A tryptophan, accompanied by two cysteines and two phenylalanines, is the most distinctive residue of the site on peptide methionine sulfoxide reductase MsrB against which this nanobody is modelled. All structures and effects on binding described here are computed predictions, and none is a laboratory measurement.

The target sequence is: MADPKHKSEREWSEELTPQQYHVLREKGTERPFSGEYDEFFEQGEYVCAGCGQKLFASDAKYSSGCGWPAFTRPSMGDAVAEHRDTTHGMIRTEVTCAKCDGHLGHVFPDGPVDQGGLRYCINSAALEFSGDTTDNKGE

The starting nanobody, numbered sequentially along its chain, is: EVKLVESGGGLVQPGGSLRLSCAASGSSFGFEYMGWYRQTPGKQRDLVADITLGGYIYYGDSVKGRFTISRDNTKNTVYLQMNSLKPEDTAVYYCYGTNYYRQTYWGQGTQVTVSS

Predicted starting complex, target first:
Amino acid sequence: MADPKHKSEREWSEELTPQQYHVLREKGTERPFSGEYDEFFEQGEYVCAGCGQKLFASDAKYSSGCGWPAFTRPSMGDAVAEHRDTTHGMIRTEVTCAKCDGHLGHVFPDGPVDQGGLRYCINSAALEFSGDTTDNKGE
Amino acid sequence: EVKLVESGGGLVQPGGSLRLSCAASGSSFGFEYMGWYRQTPGKQRDLVADITLGGYIYYGDSVKGRFTISRDNTKNTVYLQMNSLKPEDTAVYYCYGTNYYRQTYWGQGTQVTVSS
């Protein structure tokens, strides 16, 4: 438990790419439509790029048209933490990785109604994709 | 109703210049990002440039050094100065704006044609 939350900013900056550090540690937002996973719908899992915790699965990913990867739900309810964000004179809900406190993005109540009404709008730079296991031919 | 209206397109010779404008109206939220994509028939849209409310700028590689983006936040307007135009810059240019609630709006497009 203690190692990811007690890692220094120097250690993070040495382990993360500049863009990953900007998003995860400095609460930055990647440019819309720029992220690796924006129009990416391969089957698999999305883990925190900082600490490797599973955060989202491909079955919750959908095309929102917003310019960032969008999910209807996290893989488990305690994989992410939510915080009130009053920056820019607005009230938004920030989403962070529960294991390392890395900034992931925001959640909004304008998601698909038939899938719970939530849109987790997540920076690609906060995620790493892990596809299904490779094999010669799956059944 | 949010509306984005592009202007300034047209026909220009290679080496020439054009200035595009895009004015936004009807938004109750400010735009975090404003910028431009372009599309030629049968191809995917290319990001040309965008700029944040705070002035952080990105350019696509094919336009760096030739195009300059700016915005006037009091008029909710973004500008694209296009210099040293080449035939491969021929496209429909679409303005976009993305607000702080991560909702994205598009203009109808303005044609830019670079031809001798």

In the starting model, the binder's CDR3 lies along the target's strands. Its Tyr100 forms a backbone hydrogen bond to target Arg92, while Tyr101 and Arg102 form others to target Arg119. Binder Thr98 and Arg102 both touch the tryptophan, Trp68. The target loop containing Arg31, Pro32 and Phe33 meets residues from all three CDRs and the framework.

With the replacement F29Y in CDR1, the nanobody is predicted to bind more tightly than the starting design. Binder Phe29 has no consistent contact with the target, whereas the tyrosine rests against target Met90, and binder Tyr101 gains a hydrogen bond to the backbone of target Ile91. Aromatic rings pair well with methionine, so the new contact may explain the gain. This variant becomes the running best.

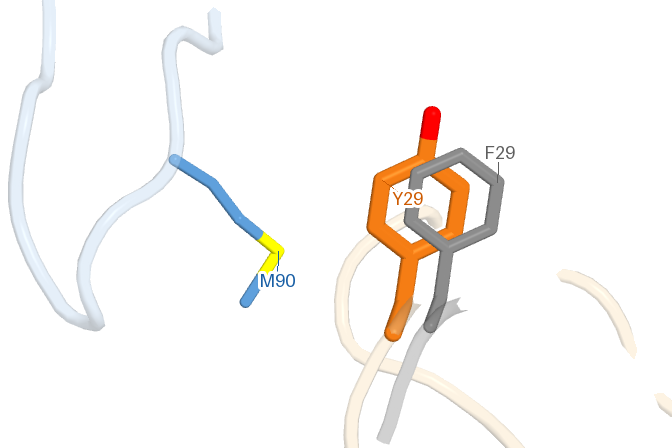
F29Y is shown beside target Met90, with the old side chain in gray, the new one in orange and the target in blue. Only one of the repeated predictions is pictured each time, with dashes for its possible hydrogen bonds; the text follows the consensus of the predictions, so the two can differ.

R102L, in CDR3, decreases predicted affinity and is not kept. The arginine lies against target Thr29, Trp68, Phe108 and Cys121 and hydrogen-bonds to Thr29, although it sits near the like charge of target Arg92. Leucine retains the three hydrophobic partners but loses Thr29 and the backbone bond to target Arg119. Removing the charge evidently does not compensate, nor do new contacts between binder Tyr100 and target Thr87.

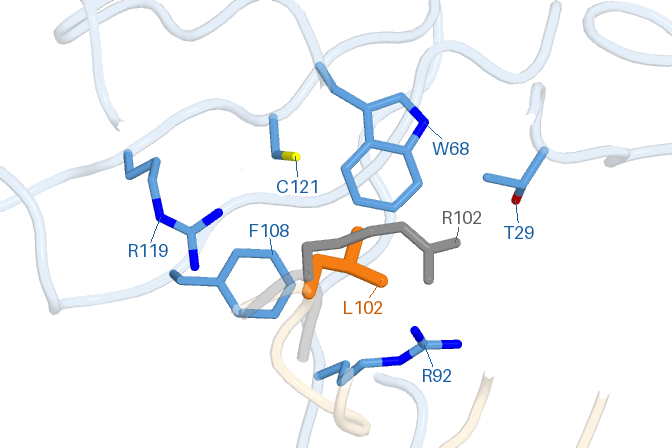
R102L is shown among target Thr29, Trp68, Arg92, Phe108, Arg119 and Cys121.

Predicted binding is far weaker when Y33P is combined with Y96D. In the running best, binder Tyr33 covers target Arg31 and Pro32, and binder Tyr96 also touches that proline. The variant cannot be placed on the target with confidence, so its contacts are unknown. Losing both rings around the target proline is a plausible cause, though a proline in CDR1 could also distort that loop.

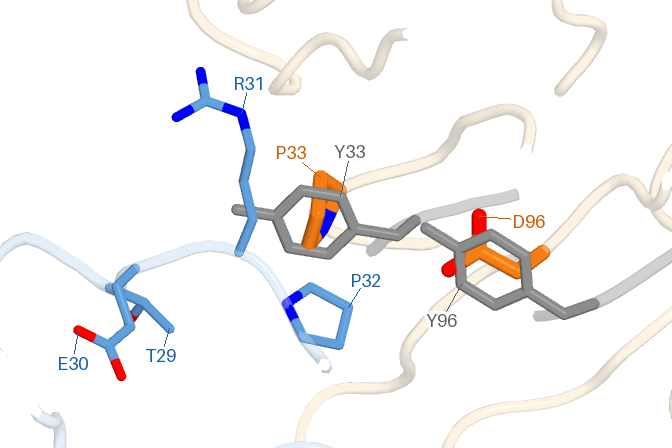
Y33P and Y96D are shown with target Thr29, Glu30, Arg31 and Pro32.

The variant carrying Y100D and Y101F is predicted to bind more weakly. Binder Asp100 keeps the contact with target Met90 and the backbone bond to Arg92, but no longer reaches His88. Binder Phe101 still lies against target Met90, Arg92 and Phe108, yet lacks the hydroxyl to bond with the Ile91 backbone. Either loss could matter, and this variant alone cannot separate them.

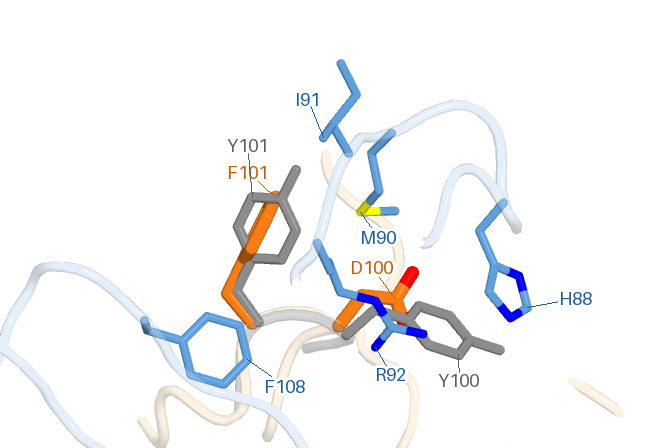
Y100D and Y101F are shown with target His88, Met90, Ile91, Arg92 and Phe108.

Pairing Y96L with Y101K also decreases predicted affinity. Binder position 96 trades its contact with target Pro32 for one with target Phe33, and binder Tyr37 gains a hydrogen bond to the backbone of that proline. Binder Lys101 retains target Met90 and Phe108 but loses Arg92 and the bond to Ile91. A positive charge may be unwelcome so near an arginine, although the leucine could share responsibility.

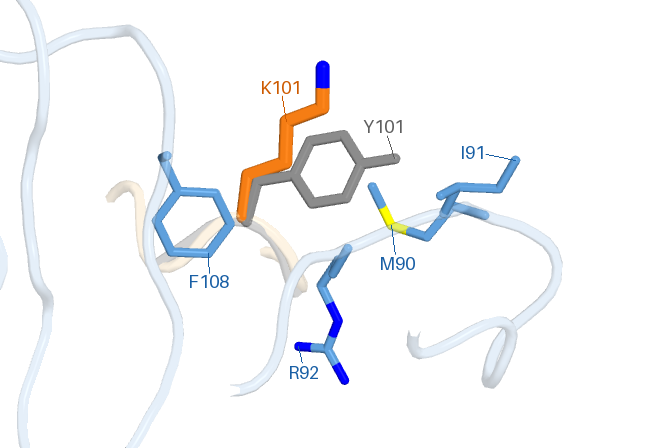
Y101K is shown with target Met90, Ile91, Arg92 and Phe108.

Y100Q together with R102Y makes predicted binding far weaker. These replacements remove the ring that meets target His88 and Met90 and put a bulky phenol where the arginine runs past target Trp68 and Phe108. No reliable arrangement of the complex emerges. Disturbing two CDR3 positions that make backbone bonds may be more than the loop can accommodate.

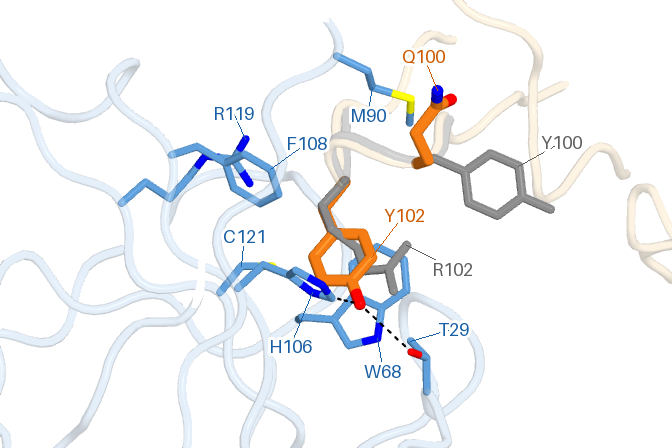
Y100Q and R102Y are shown with target residues including Trp68, Met90, Phe108 and Arg119.

With D50S and Y101F, predicted affinity is about unchanged, and the running best stays as it is. In CDR2, serine gives up the salt bridge from binder Asp50 to target Arg31 and only grazes that residue. Binder Phe101 again keeps its packing without the bond to target Ile91, while binder Tyr33 gains contact with target Trp68. Unless these effects offset each other, neither polar interaction is essential, which points to Y100D as the likelier cause of the earlier decrease with Y101F.

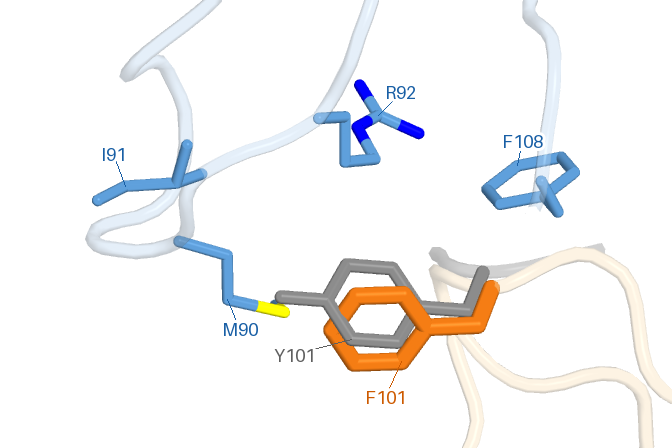
Y101F is shown with target Met90, Ile91, Arg92 and Phe108.

On its own, R102F gives a variant predicted to bind more weakly. Phenylalanine preserves the arginine's packing partners and the backbone bond to target Arg119, and even reaches target His106, but it cannot hydrogen-bond to target Thr29. The contacts do not fully explain the result; a large nonpolar ring may simply suit this partly polar spot less well.

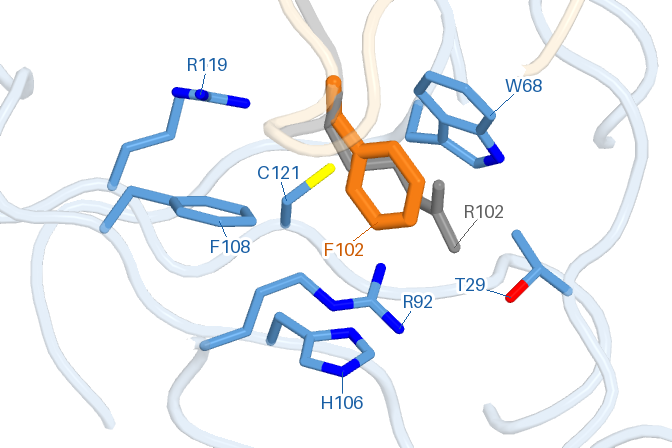
R102F is shown with target residues including Thr29, Trp68, His106 and Phe108.

Predicted affinity decreases sharply for Y29H with R102E. The first replacement alters the ring that touches target Met90, and the second reverses the charge near target Arg92. Glutamate might seem a good partner for that arginine, but the complex can no longer be modelled confidently. One possibility is that a carboxylate is costly to bury against target Trp68 and Phe108, though the histidine may contribute too.

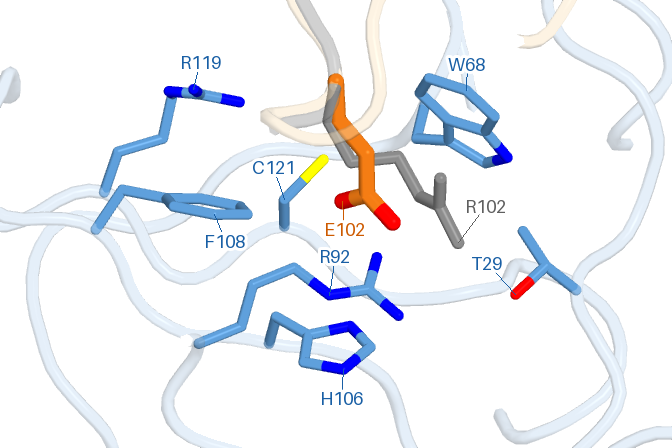
R102E is shown with target residues including Trp68, Arg92, Phe108 and Cys121.

Y58H and Y100F together increase predicted affinity, and both are carried forward. In CDR2, His58 lies against target Arg31 as the tyrosine did. Binder Phe100 likewise preserves the contacts with target His88 and Met90 and the backbone bond to Arg92, so the hydroxyl appears unnecessary there. The only added contact is between binder Tyr96 and target Phe33, and the gain cannot be assigned to either replacement.

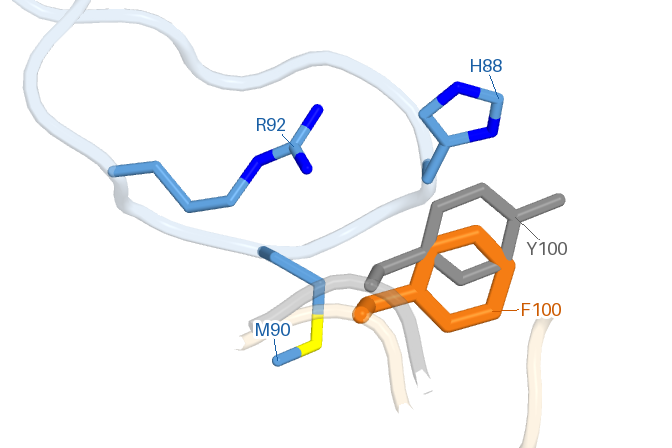
Y100F is shown with target His88, Met90 and Arg92.

Adding Y33F and Y101M makes predicted binding stronger, and this variant becomes the running best. Binder Phe33 keeps target Arg31 and Pro32 and also touches Trp68. Binder Met101 loses the hydrogen bond to target Ile91 but holds Met90, Phe108 and the backbone bond to Arg119, and adds contact with Arg92. Both side chains are less polar than tyrosine, and closer nonpolar packing at either position could account for the result.

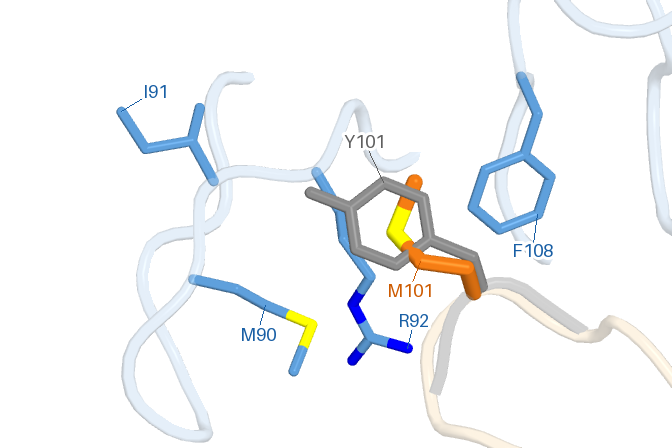
Y101M is shown with target Met90, Ile91, Arg92 and Phe108.

The CDR1 variant with E32P and F33H is predicted to bind far more weakly. Binder Glu32 only brushes target Thr29, and the proline that replaces it has no lasting contact. Binder His33 retains target Pro32 and Trp68 but loses Arg31. These changes look small for so large an effect, so the proline may also force an unfavorable shape on the loop.

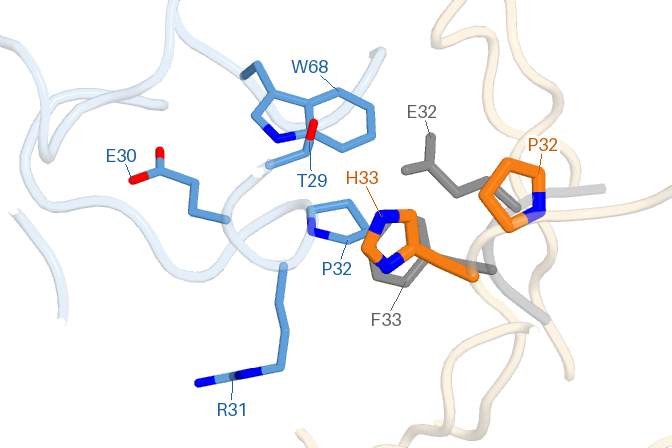
E32P and F33H are shown with target Thr29, Glu30, Arg31, Pro32 and Trp68.

I57L with R102H leaves predicted binding essentially level, and neither replacement is kept. Binder position 57 makes no consistent target contact with either side chain. Binder His102 maintains target Trp68, Phe108, Cys121 and the backbone bond to Arg119, while losing both Thr29 and the like-charge pairing with Arg92. The Thr29 hydrogen bond therefore seems dispensable, and a flat, polar side chain may be a reasonable substitute for arginine.

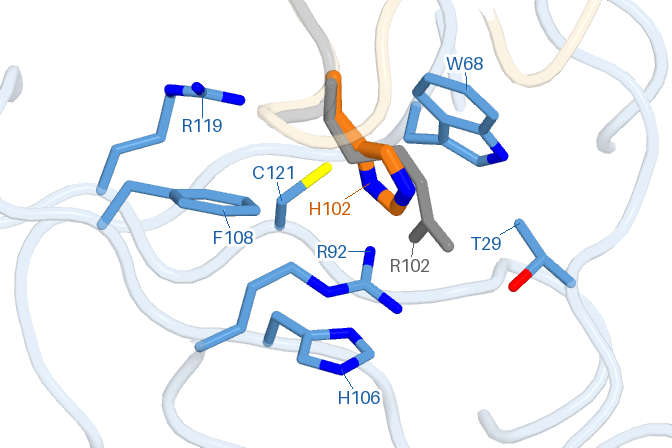
R102H is shown with target residues including Thr29, Trp68, Arg92 and Phe108.

Predicted affinity is about the same after G30P, which is not adopted. Neither glycine nor proline at this CDR1 position engages the target steadily, and the loop appears to tolerate a stiffer backbone here.

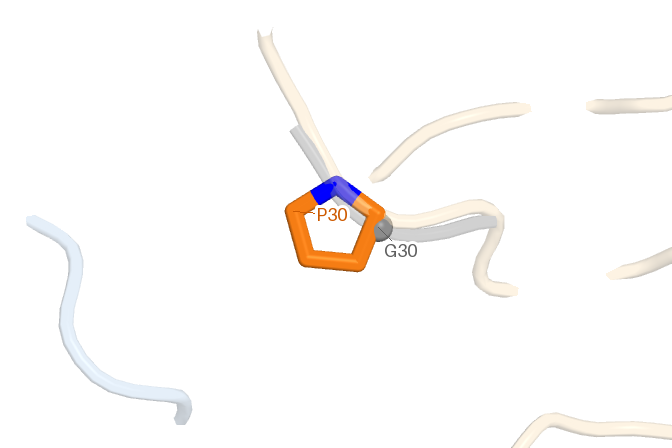
G30P is shown with no target residue near enough to be drawn.

Combining R102A and T104I weakens predicted binding. Binder Ala102 still touches target Trp68, Phe108 and Cys121 and keeps its backbone bond, but loses Thr29. Binder Ile104 retains target Phe33 while giving up the threonine's packing on target Cys66 and its hydrogen bond to that backbone. Elsewhere, binder Tyr37 loses target Phe33, and binder Glu32 and Thr98 gain target Thr29 and Pro32, respectively. The smaller side chain at 102, the missing hydroxyl at 104, or both may outweigh those gains.

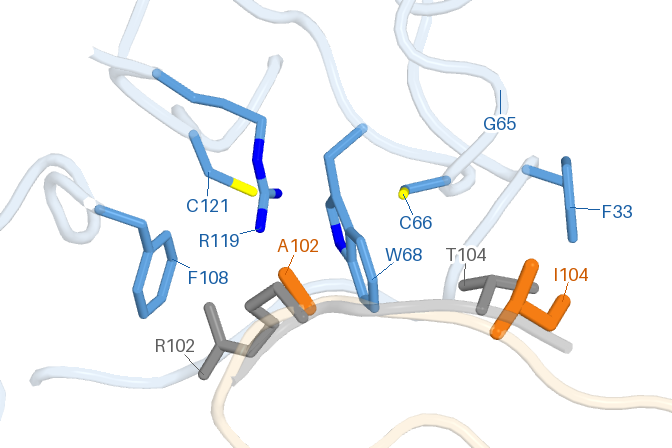
R102A and T104I are shown with target residues including Phe33, Cys66, Trp68 and Phe108.

With F33A and Y96Q, the nanobody is predicted to bind far more weakly. The two binder rings jointly cover target Arg31, Pro32, Phe33 and Trp68, whereas neither alanine nor glutamine holds a stable contact. This echoes Y33P with Y96D, now without introducing a proline, and supports the inference that this target loop needs aromatic cover from at least one of the two positions.

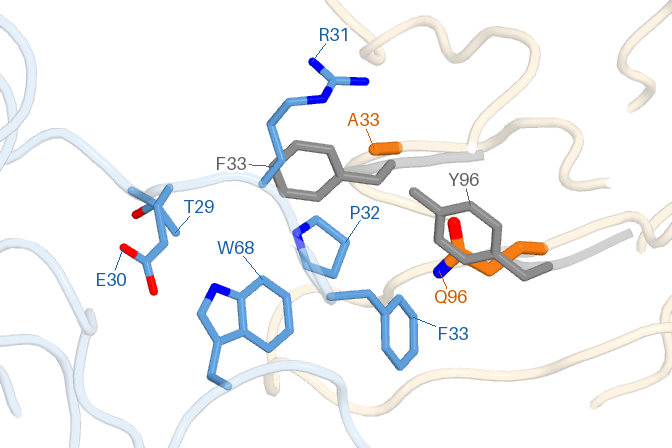
F33A and Y96Q are shown with target residues including Arg31, Pro32, Phe33 and Trp68.

Predicted affinity increases with G54E and T98S, and both join the running best. In CDR2, Glu54 comes marginally within reach of target His88, where glycine had no steady contact. In CDR3, Ser98 touches target Trp68 as threonine did, with one methyl group fewer. Such modest changes in contact do not clearly explain the improvement.

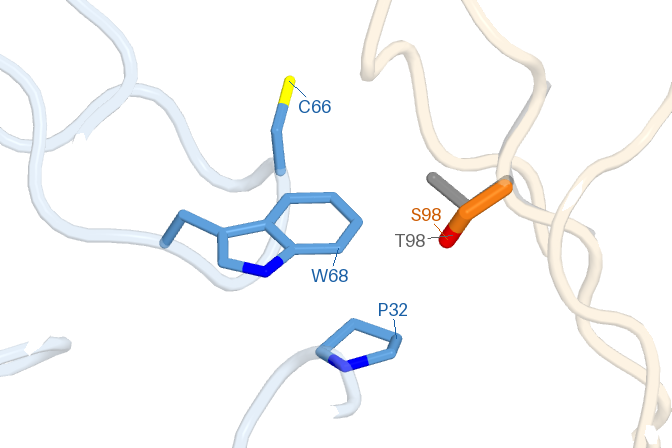
T98S is shown with target Pro32, Cys66 and Trp68.

On this new background, G30P again leaves predicted affinity about unchanged and is not retained. The proline now makes a glancing contact with target Met90 that glycine lacks, with no evident benefit.

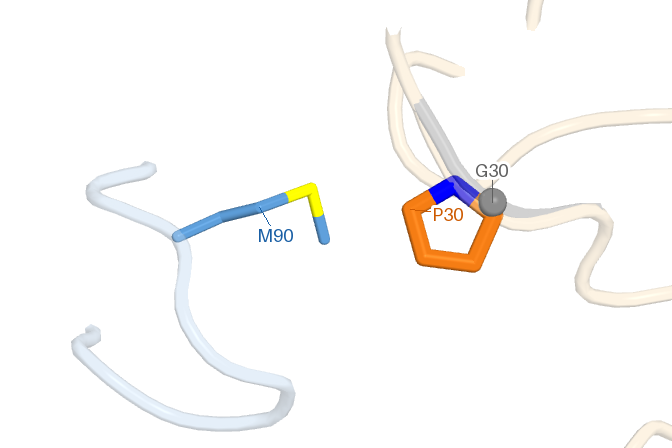
G30P is shown beside target Met90.

The overall best design carries F29Y, Y33F, G54E, Y58H, T98S, Y100F and Y101M. It is predicted to bind far more tightly than the starting nanobody, and its interface is modelled with confidence.

Its sequence is: EVKLVESGGGLVQPGGSLRLSCAASGSSYGFEFMGWYRQTPGKQRDLVADITLEGYIHYGDSVKGRFTISRDNTKNTVYLQMNSLKPEDTAVYYCYGSNFMRQTYWGQGTQVTVSS

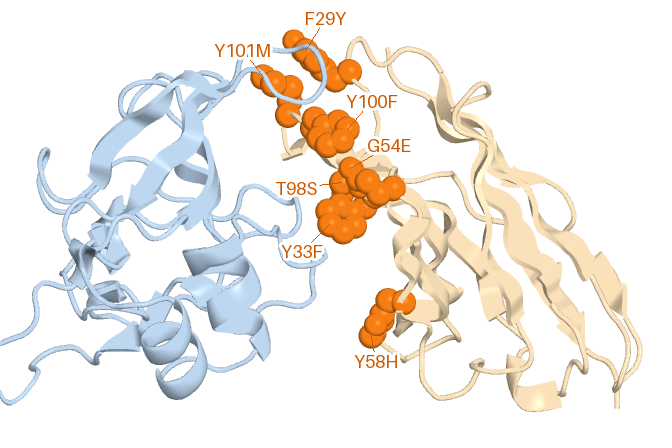
The whole final complex is shown with the target in pale blue, the binder in pale orange and the side chains that differ from the start as orange spheres.

The predictions favor a binder whose CDR3 positions 100 to 102 make backbone hydrogen bonds to target Arg92 and Arg119 while their side chains cover the neighboring hydrophobic surface. Position 100 suits an aromatic ring against target His88 and Met90, and position 101 an uncharged, largely nonpolar side chain such as methionine against target Met90 and Phe108. Position 102, beside target Trp68, favors arginine, with histidine apparently tolerated. Tyrosine at binder position 29, which also meets target Met90, is the only gain traced to a single replacement.

Around target Arg31, Pro32 and Phe33, the predictions favor aromatic cover from binder Phe33, Tyr96 and Trp106, with His58 alongside, while the salt bridge from binder Asp50 appears optional. Small hydroxyl-bearing residues at binder positions 98 and 104 fit beside target Trp68 and Cys66. The models disfavor leucine or phenylalanine at binder position 102 and the joint removal of the rings at 33 and 96. On the less certain evidence of paired replacements, they also argue against acidic residues at 100 or 102, lysine at 101, isoleucine at 104 and proline at 32 or 33.